# Minibinder variants against a methionine–tRNA ligase domain

A phenylalanine on a strand marked the binding site on the target, the tRNA-binding domain of methionine–tRNA ligase from Methanocorpusculum labreanum. The starting design, an 82-residue minibinder, met its ring with strand 1 and helix 2. All structures and binding effects described here were computed, and none was measured.

Target sequence: DVAKLDLRVGRVVKAERVPKTTKLLRLQVDIGTEVRQIVSGIADVYTPEEMVDKKIIVVVNLKPAKFRGEESNGMLFAAGEEASLLVPLKDVPEGTKVH

Starting binder sequence: SNSPYLDFINMFHGISLFKLIFGKEVKDPNEALKIIRKNGKKVLKIFSFYLEQMQDLDPEDPKDEKKIKKIAKKVKKFAKKQ

Folding the sequences together gives this model.
Amino acid sequence: DVAKLDLRVGRVVKAERVPKTTKLLRLQVDIGTEVRQIVSGIADVYTPEEMVDKKIIVVVNLKPAKFRGEESNGMLFAAGEEASLLVPLKDVPEGTKVH
Amino acid sequence: SNSPYLDFINMFHGISLFKLIFGKEVKDPNEALKIIRKNGKKVLKIFSFYLEQMQDLDPEDPKDEKKIKKIAKKVKKFAKKQ
């Protein structure tokens, strides 16, 4: 028995470049029940300023990992060479479960 | 940048976890999400394995380059078995 992927809408409440990296952003993401940090390699495509208040789709049931000493408690998704973020089509509250 | 992939998490240069798992690129984010959801159990297992292998590595550190190449191969093999 393998747990299903738990996908939630999250809202980015803060975003920063991870120091001494060219590709990492660290994001504080409100998933409705808590704010958690996610580290993602999208800095080539998205600025921290662009990310604030963006609603994204987040995997919330992964074990935390560390990258460059930064804890990442989830994953976001981006598609294609343009790293187009996977976002909710309709405006829904953070924490909304993706079925 | 020439990083043509669905980048799930990190500065894992030249590696698309989506392409690694599914053997193809998908430019449409909605199509990509449909594929991920259809394969949710497989995706969760592979993401968990990948994250476990990549703990505290720095893709831009030359000292980690050899380790990352080995991890990419392990993840590819693991993904094919799922």

Each variant was made by swapping binder residues in the best design so far.

## 1. Ile9 to Phe

With Ile9 to Phe, the binder's predicted hold on the target was about unchanged. The loop isoleucine had rested against target Met75, whereas phenylalanine found no steady partner and the pose shifted. That contact seemed dispensable, and the starting design stayed.

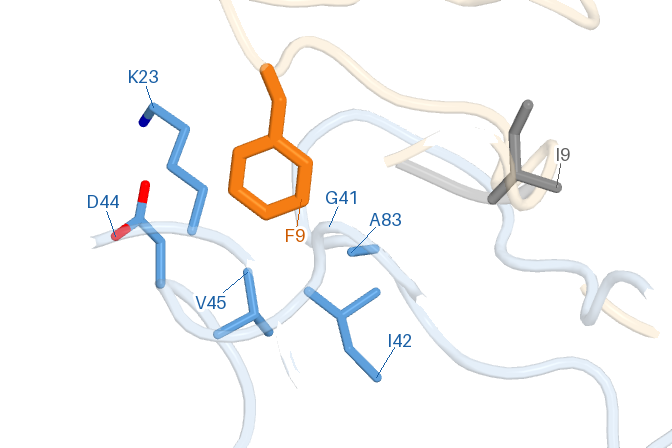
Ile9 to Phe near target Gly41 and Ile42, with the old binder laid onto the new pose, the old side chain gray, the new one orange and target residues blue. These views use one predicted model apiece and draw its polar contacts as dashes; the text counts only contacts that most of the models share.

## 2. Phe8 to Tyr, Gly40 to Gln

Phe8 to Tyr and Gly40 to Gln were together expected to raise affinity. In helix 2, Gly40 had only grazed target Leu5, while glutamine lay against both Lys4 and Leu5. On strand 1, Tyr8 lost its predecessor's contact with target Phe77, and elsewhere binder Met11 reached target Phe67. Glutamine plausibly filled space that glycine left empty, though neither swap was tested alone. Both were carried forward.

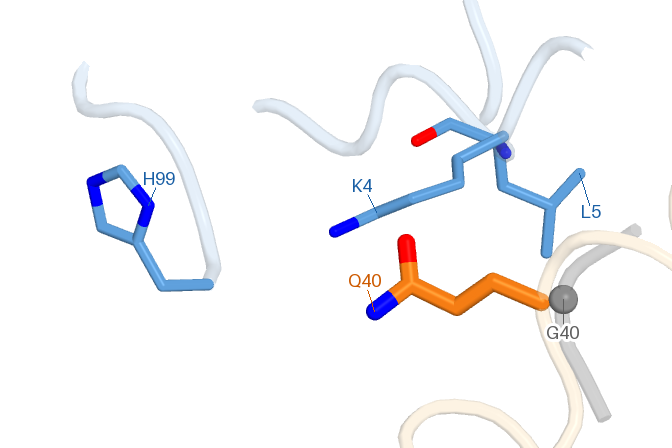
Gly40 to Gln beside target Lys4, Leu5 and His99.

## 3. Pro29 to Ala, Glu60 to Leu

The mutant with Pro29 to Ala and Glu60 to Leu was predicted to bind far less avidly than the best design so far. In helix 2, alanine kept target Leu86 but lost Ala79 and Ser84. The binder's loop residue Glu60 had hydrogen-bonded to target Thr22 and the backbone of Thr22 and Lys23. Leucine's side chain cannot make such bonds and met only target Thr21. Either loss could have mattered.

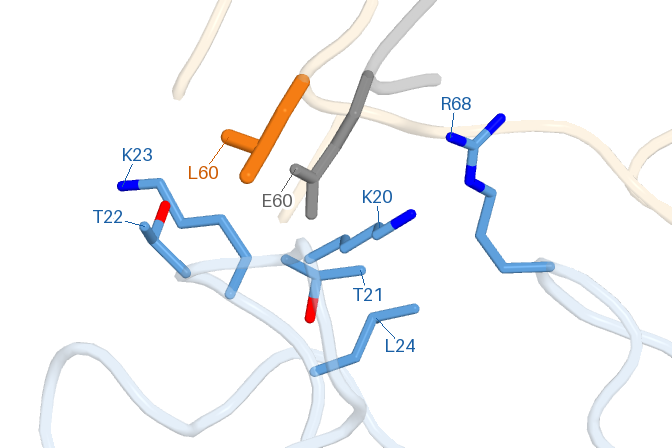
Glu60 to Leu beside target Thr21, Thr22 and Lys23.

## 4. Tyr8 to Phe, Gln40 to Gly, Glu60 to Asp

With Tyr8 to Phe, Gln40 to Gly and Glu60 to Asp, the modelled hold loosened. Phe8 recovered no steady contact, and Gly40 gave up the packing against target Lys4 and Leu5. The shorter Asp60 still bonded to target Thr22 but no longer to Lys23. Reduced reach at binder positions 40 and 60 was a likely cause.

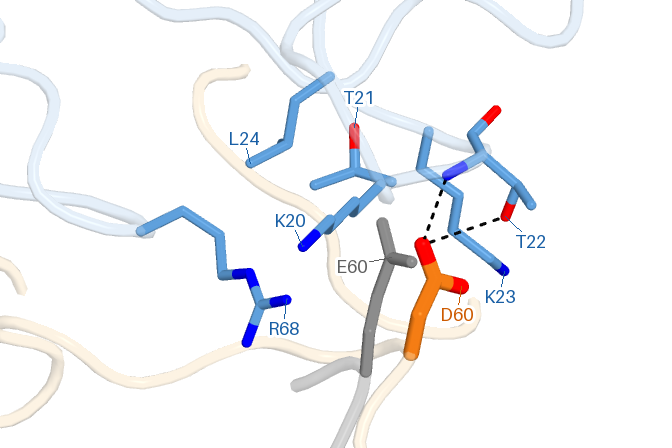
Glu60 to Asp near target Thr22 and Lys23.

## 5. Asp28 to Val

Asp28 to Val was expected to lower affinity sharply. This loop aspartate had merely brushed target Ala79, and valine made no lasting contact. Binder Met11 also left target Phe67, and binder Lys41 left target Lys4. The local contacts did not explain so large a drop, although an aspartate just before a helix often caps it, a role valine cannot fill.

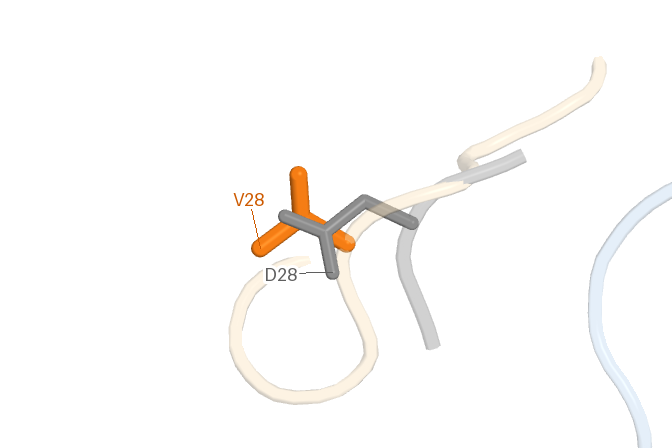
Asp28 to Val, with no target residue close enough to draw.

## 6. Asn2 to Glu, Gln55 to Ile, Glu60 to Gln

The mutant with Asn2 to Glu, Gln55 to Ile and Glu60 to Gln was predicted to bind far less avidly. Of these loop residues, Asn2 had skimmed target Lys23, Gln55 had skimmed target Ala65 and Lys66, and Glu60 had engaged target Thr21 through Lys23. The variant could not be placed reliably on the target, leaving its contacts and the cause uncertain.

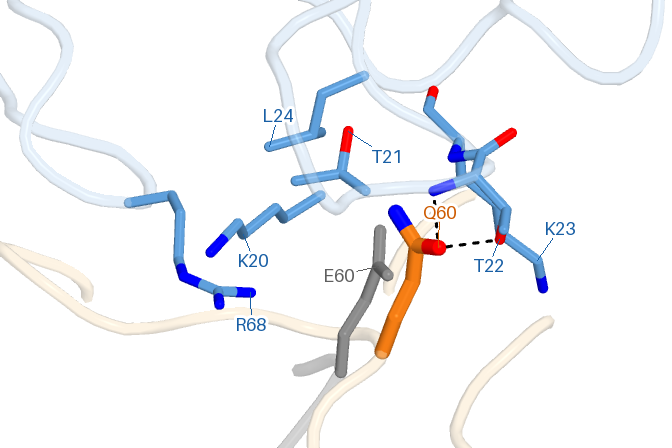
Glu60 to Gln with target Thr21, Thr22 and Lys23.

## 7. Gln40 to Tyr

With Gln40 to Tyr, the predicted hold loosened. Tyrosine still lay against target Lys4 and Leu5, but binder Met11 lost target Phe67 and binder Pro29 lost target Ala79. The rigid ring may have fitted less easily than flexible glutamine, disturbing packing farther away.

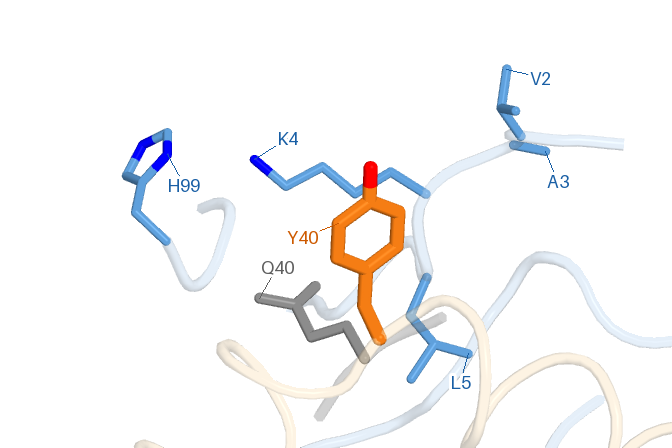
Gln40 to Tyr beside target Lys4 and Leu5.

## 8. Asn10 to Glu, Glu25 to Tyr, Pro29 to Trp

Asn10 to Glu, Glu25 to Tyr and Pro29 to Trp were expected to lower affinity. The loop swaps removed a faint contact with target Gly41 at position 10 and a like-charge pairing with target Glu81 at position 25. Trp29 kept target Leu86 and traded Ala79 and Ser84 for Phe77. Its bulk may have displaced helix 2, since binder Leu33 lost target Leu86 and binder Gln40 lost target Leu5.

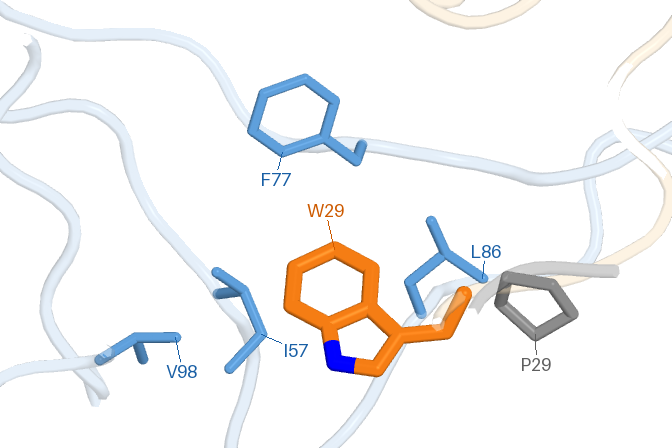
Pro29 to Trp near target Phe77 and Leu86, with the old binder laid onto the new pose.

## 9. Tyr5 to Leu, Asn10 to Met, Glu25 to Leu

The mutant with Tyr5 to Leu, Asn10 to Met and Glu25 to Leu was predicted to bind much less avidly. Tyr5 had touched target Lys23 and hydrogen-bonded to target Asp44, and leucine did neither. Met10 only grazed target Gly80, and Leu25 had no steady partner. Losing the tyrosine's contacts, or making these loops more hydrophobic, may have outweighed any relief of repulsion from target Glu81.

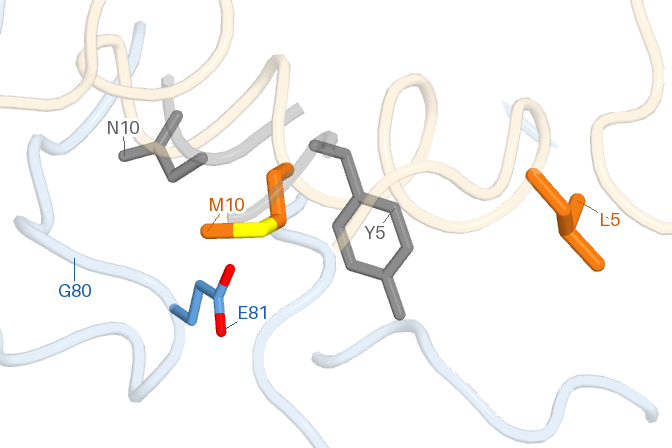
Asn10 to Met and Tyr5 to Leu near target Gly80 and Glu81, with the old binder laid onto the new pose.

## 10. Asn10 to Ile, Arg37 to Asn, Leu51 to His

With Asn10 to Ile, Arg37 to Asn and Leu51 to His, the computed hold weakened. Ile10 made no steady contact, and Asn37 preserved arginine's contacts with target His99. In helix 2, His51 kept target Leu62, Ala65, Phe67 and Met75, adding Pro64 and a hydrogen bond to the Lys63 backbone. These contacts did not account for the decline, but burying polar histidine among hydrophobic groups may have been costly.

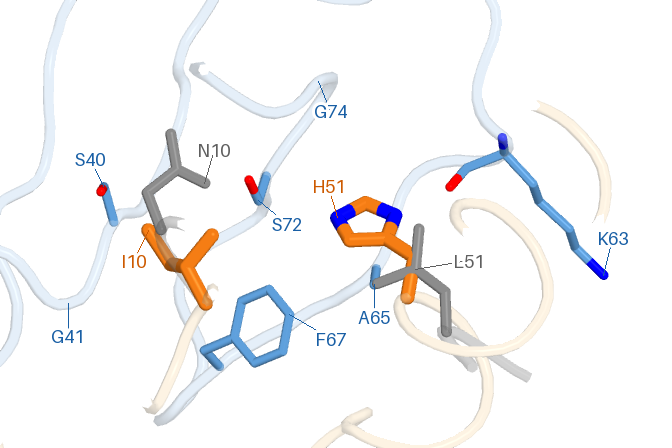
Leu51 to His and Asn10 to Ile with target Gly41, Lys63, Ala65 and Phe67.

## 11. Phe47 to Leu

Phe47 to Leu was expected to raise affinity. This helix 2 position retained target Met75 and Phe77 and added Leu62. Binder Tyr50 also reached target Met75, although binder Met11 left target Phe67. The smaller, still hydrophobic leucine probably let the helix settle more comfortably, and it was carried forward.

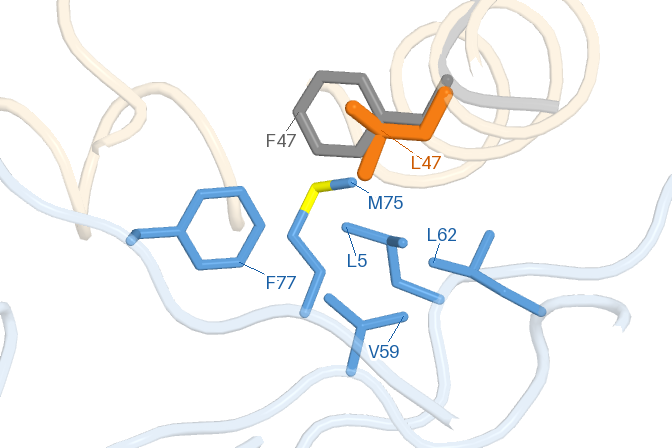
Phe47 to Leu among target Leu62, Met75 and Phe77.

## 12. Met11 to Pro

The Met11 to Pro mutant was predicted to bind about as avidly as the best design so far. Proline met target Phe67, where the loop methionine now had no steady contact. However, binder Tyr50 lost target Met75, and binder Asp56 lost its backbone hydrogen bond with target Lys66. Gains and losses apparently cancelled, and the variant was set aside.

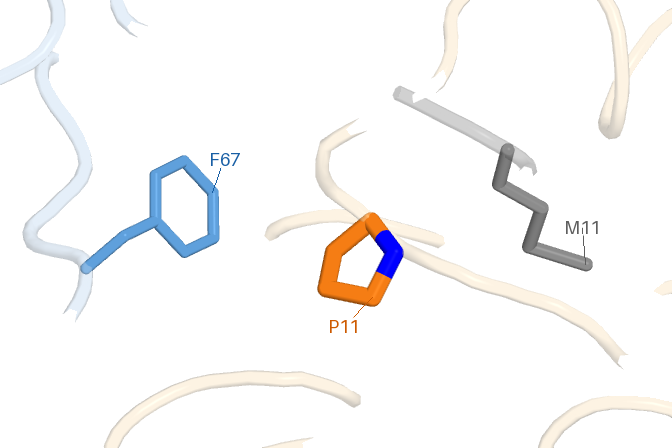
Met11 to Pro beside target Phe67, with the old binder laid onto the new pose.

## 13. Leu44 to Gln

With Leu44 to Gln, the modelled hold loosened. Leucine in helix 2 had covered target Ala3, Lys4 and Leu5, while glutamine kept only Leu5. Binder Gln40 and Phe12 also lost target Leu5 and Gly41, respectively. A polar amide seemed a poor match for this largely nonpolar patch.

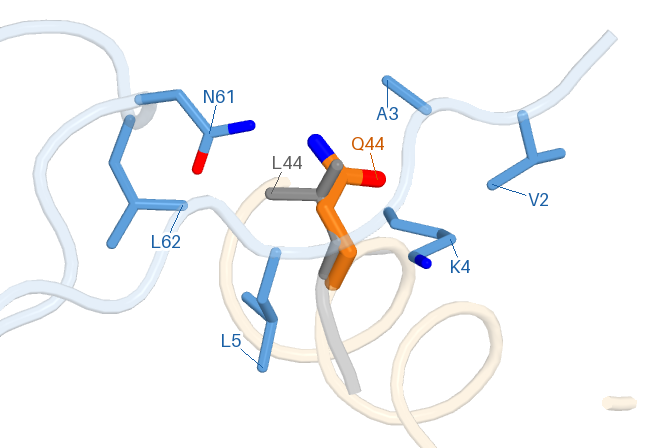
Leu44 to Gln near target Ala3, Lys4 and Leu5.

## 14. Tyr8 to Phe, Met11 to Pro, Ser48 to Asn

Tyr8 to Phe, Met11 to Pro and Ser48 to Asn were expected to raise affinity. The pose shifted, and Phe8 nestled against target Leu5, Val59 and Phe77, where tyrosine had lacked a steady partner. Binder Asp7 and Ile9 gained backbone hydrogen bonds with target Ala78 and Leu76, respectively, and Pro11 met target Phe67. In helix 2, Ser48 had scarcely reached target Leu62, whereas asparagine contacted Leu62 and Lys63 and bonded to the Lys63 backbone.

Dropping the tyrosine hydroxyl may have eased burial of the ring, and asparagine's length may have allowed its new bond. Proline alone had made little difference and the other swaps were not isolated, so credit went to the set. All three were carried forward.

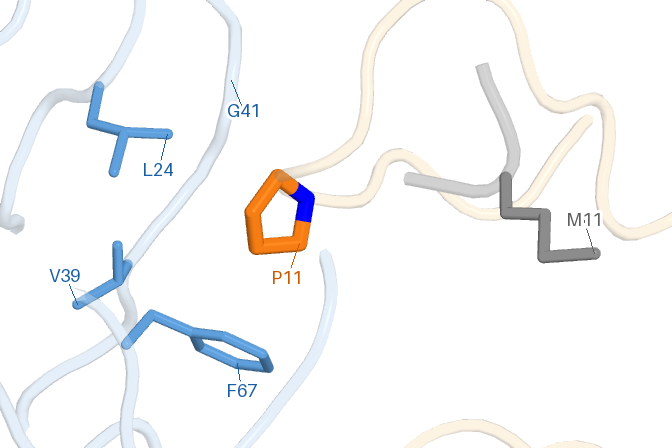
Met11 to Pro near target Leu24, Val39, Gly41 and Phe67, with the old binder laid onto the new pose.

## 15. Pro4 to Tyr, Asp7 to Val, Glu60 to Asp

The mutant with Pro4 to Tyr, Asp7 to Val and Glu60 to Asp was predicted to bind less avidly. Tyr4 lost the loop proline's contact with target Glu81, while Val7 kept the backbone bond to target Ala78 and added packing there. Asp60 again fell short of target Lys23, and binder Leu17 and Leu51 lost target Met75 and Phe67, respectively. The shortened acid may have contributed.

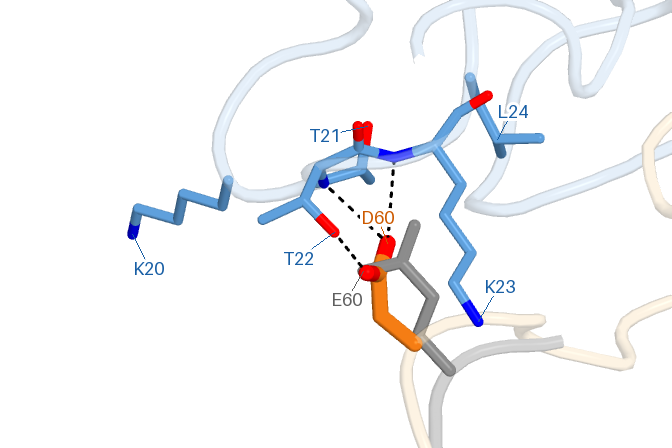
Glu60 to Asp beside target Thr21, Thr22 and Lys23.

## 16. Lys41 to Glu, Glu60 to Leu

With Lys41 to Glu and Glu60 to Leu, the predicted hold slackened. Despite its reversed charge, position 41 in helix 2 still touched target Val2 and Lys4. Leu60 rested against target Thr21 and Lys23 without glutamate's hydrogen bonds, a plausible cause that could not be separated from the charge reversal.

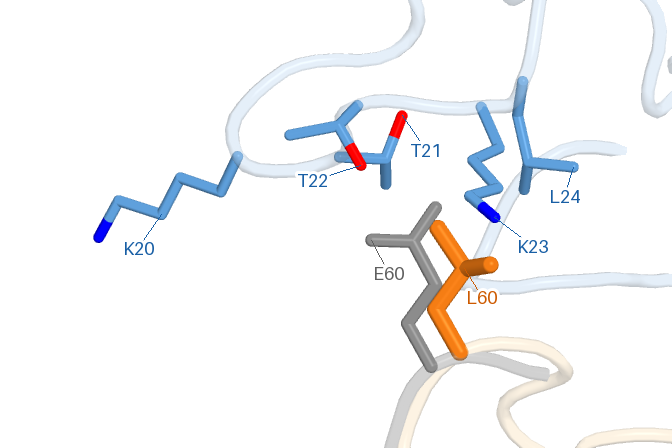
Glu60 to Leu near target Thr21, Thr22 and Lys23.

## The overall best design and what the target wanted

Variant 14 was the overall best, with a confidently modelled interface and far better predicted binding than the start. Its net swaps were Met11 to Pro, Gly40 to Gln, Phe47 to Leu and Ser48 to Asn.

Final binder sequence: SNSPYLDFINPFHGISLFKLIFGKEVKDPNEALKIIRKNQKKVLKILNFYLEQMQDLDPEDPKDEKKIKKIAKKVKKFAKKQ

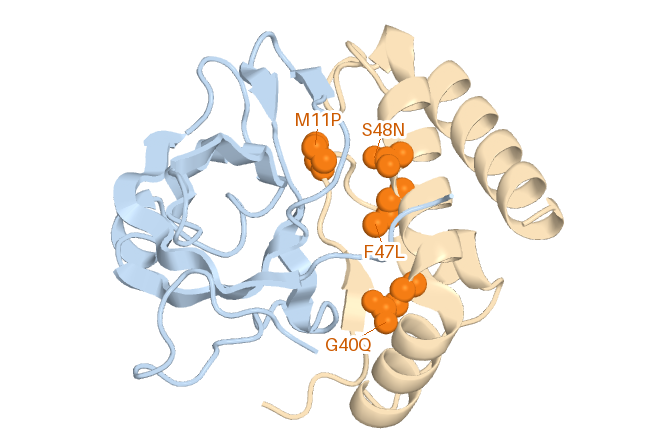
The final complex, with the target pale blue, the binder pale orange and side chains that differ from the start as orange spheres.

The predictions favored a binder whose strand 1 and flanking residues paired with the backbone of target Leu76, Ala78 and Gly80, setting binder Phe8 against target Leu5, Val59 and Phe77. Along helix 2, they favored leucines at 44, 47 and 51 for the hydrophobic surface around target Leu5, Leu62 and Met75. The preferred polar residues had enough reach for their partners: Gln40 for target Lys4 and Leu5, Asn48 for the target Lys63 backbone, and Glu60 for target Thr22 and Lys23.

In the binder, single swaps argued against valine at 28, tyrosine at 40 and glutamine at 44. With less certainty, because these swaps always came with others, the predictions also favored keeping Tyr5, Pro29 and Leu51, and avoiding a shorter or uncharged side chain in place of Glu60.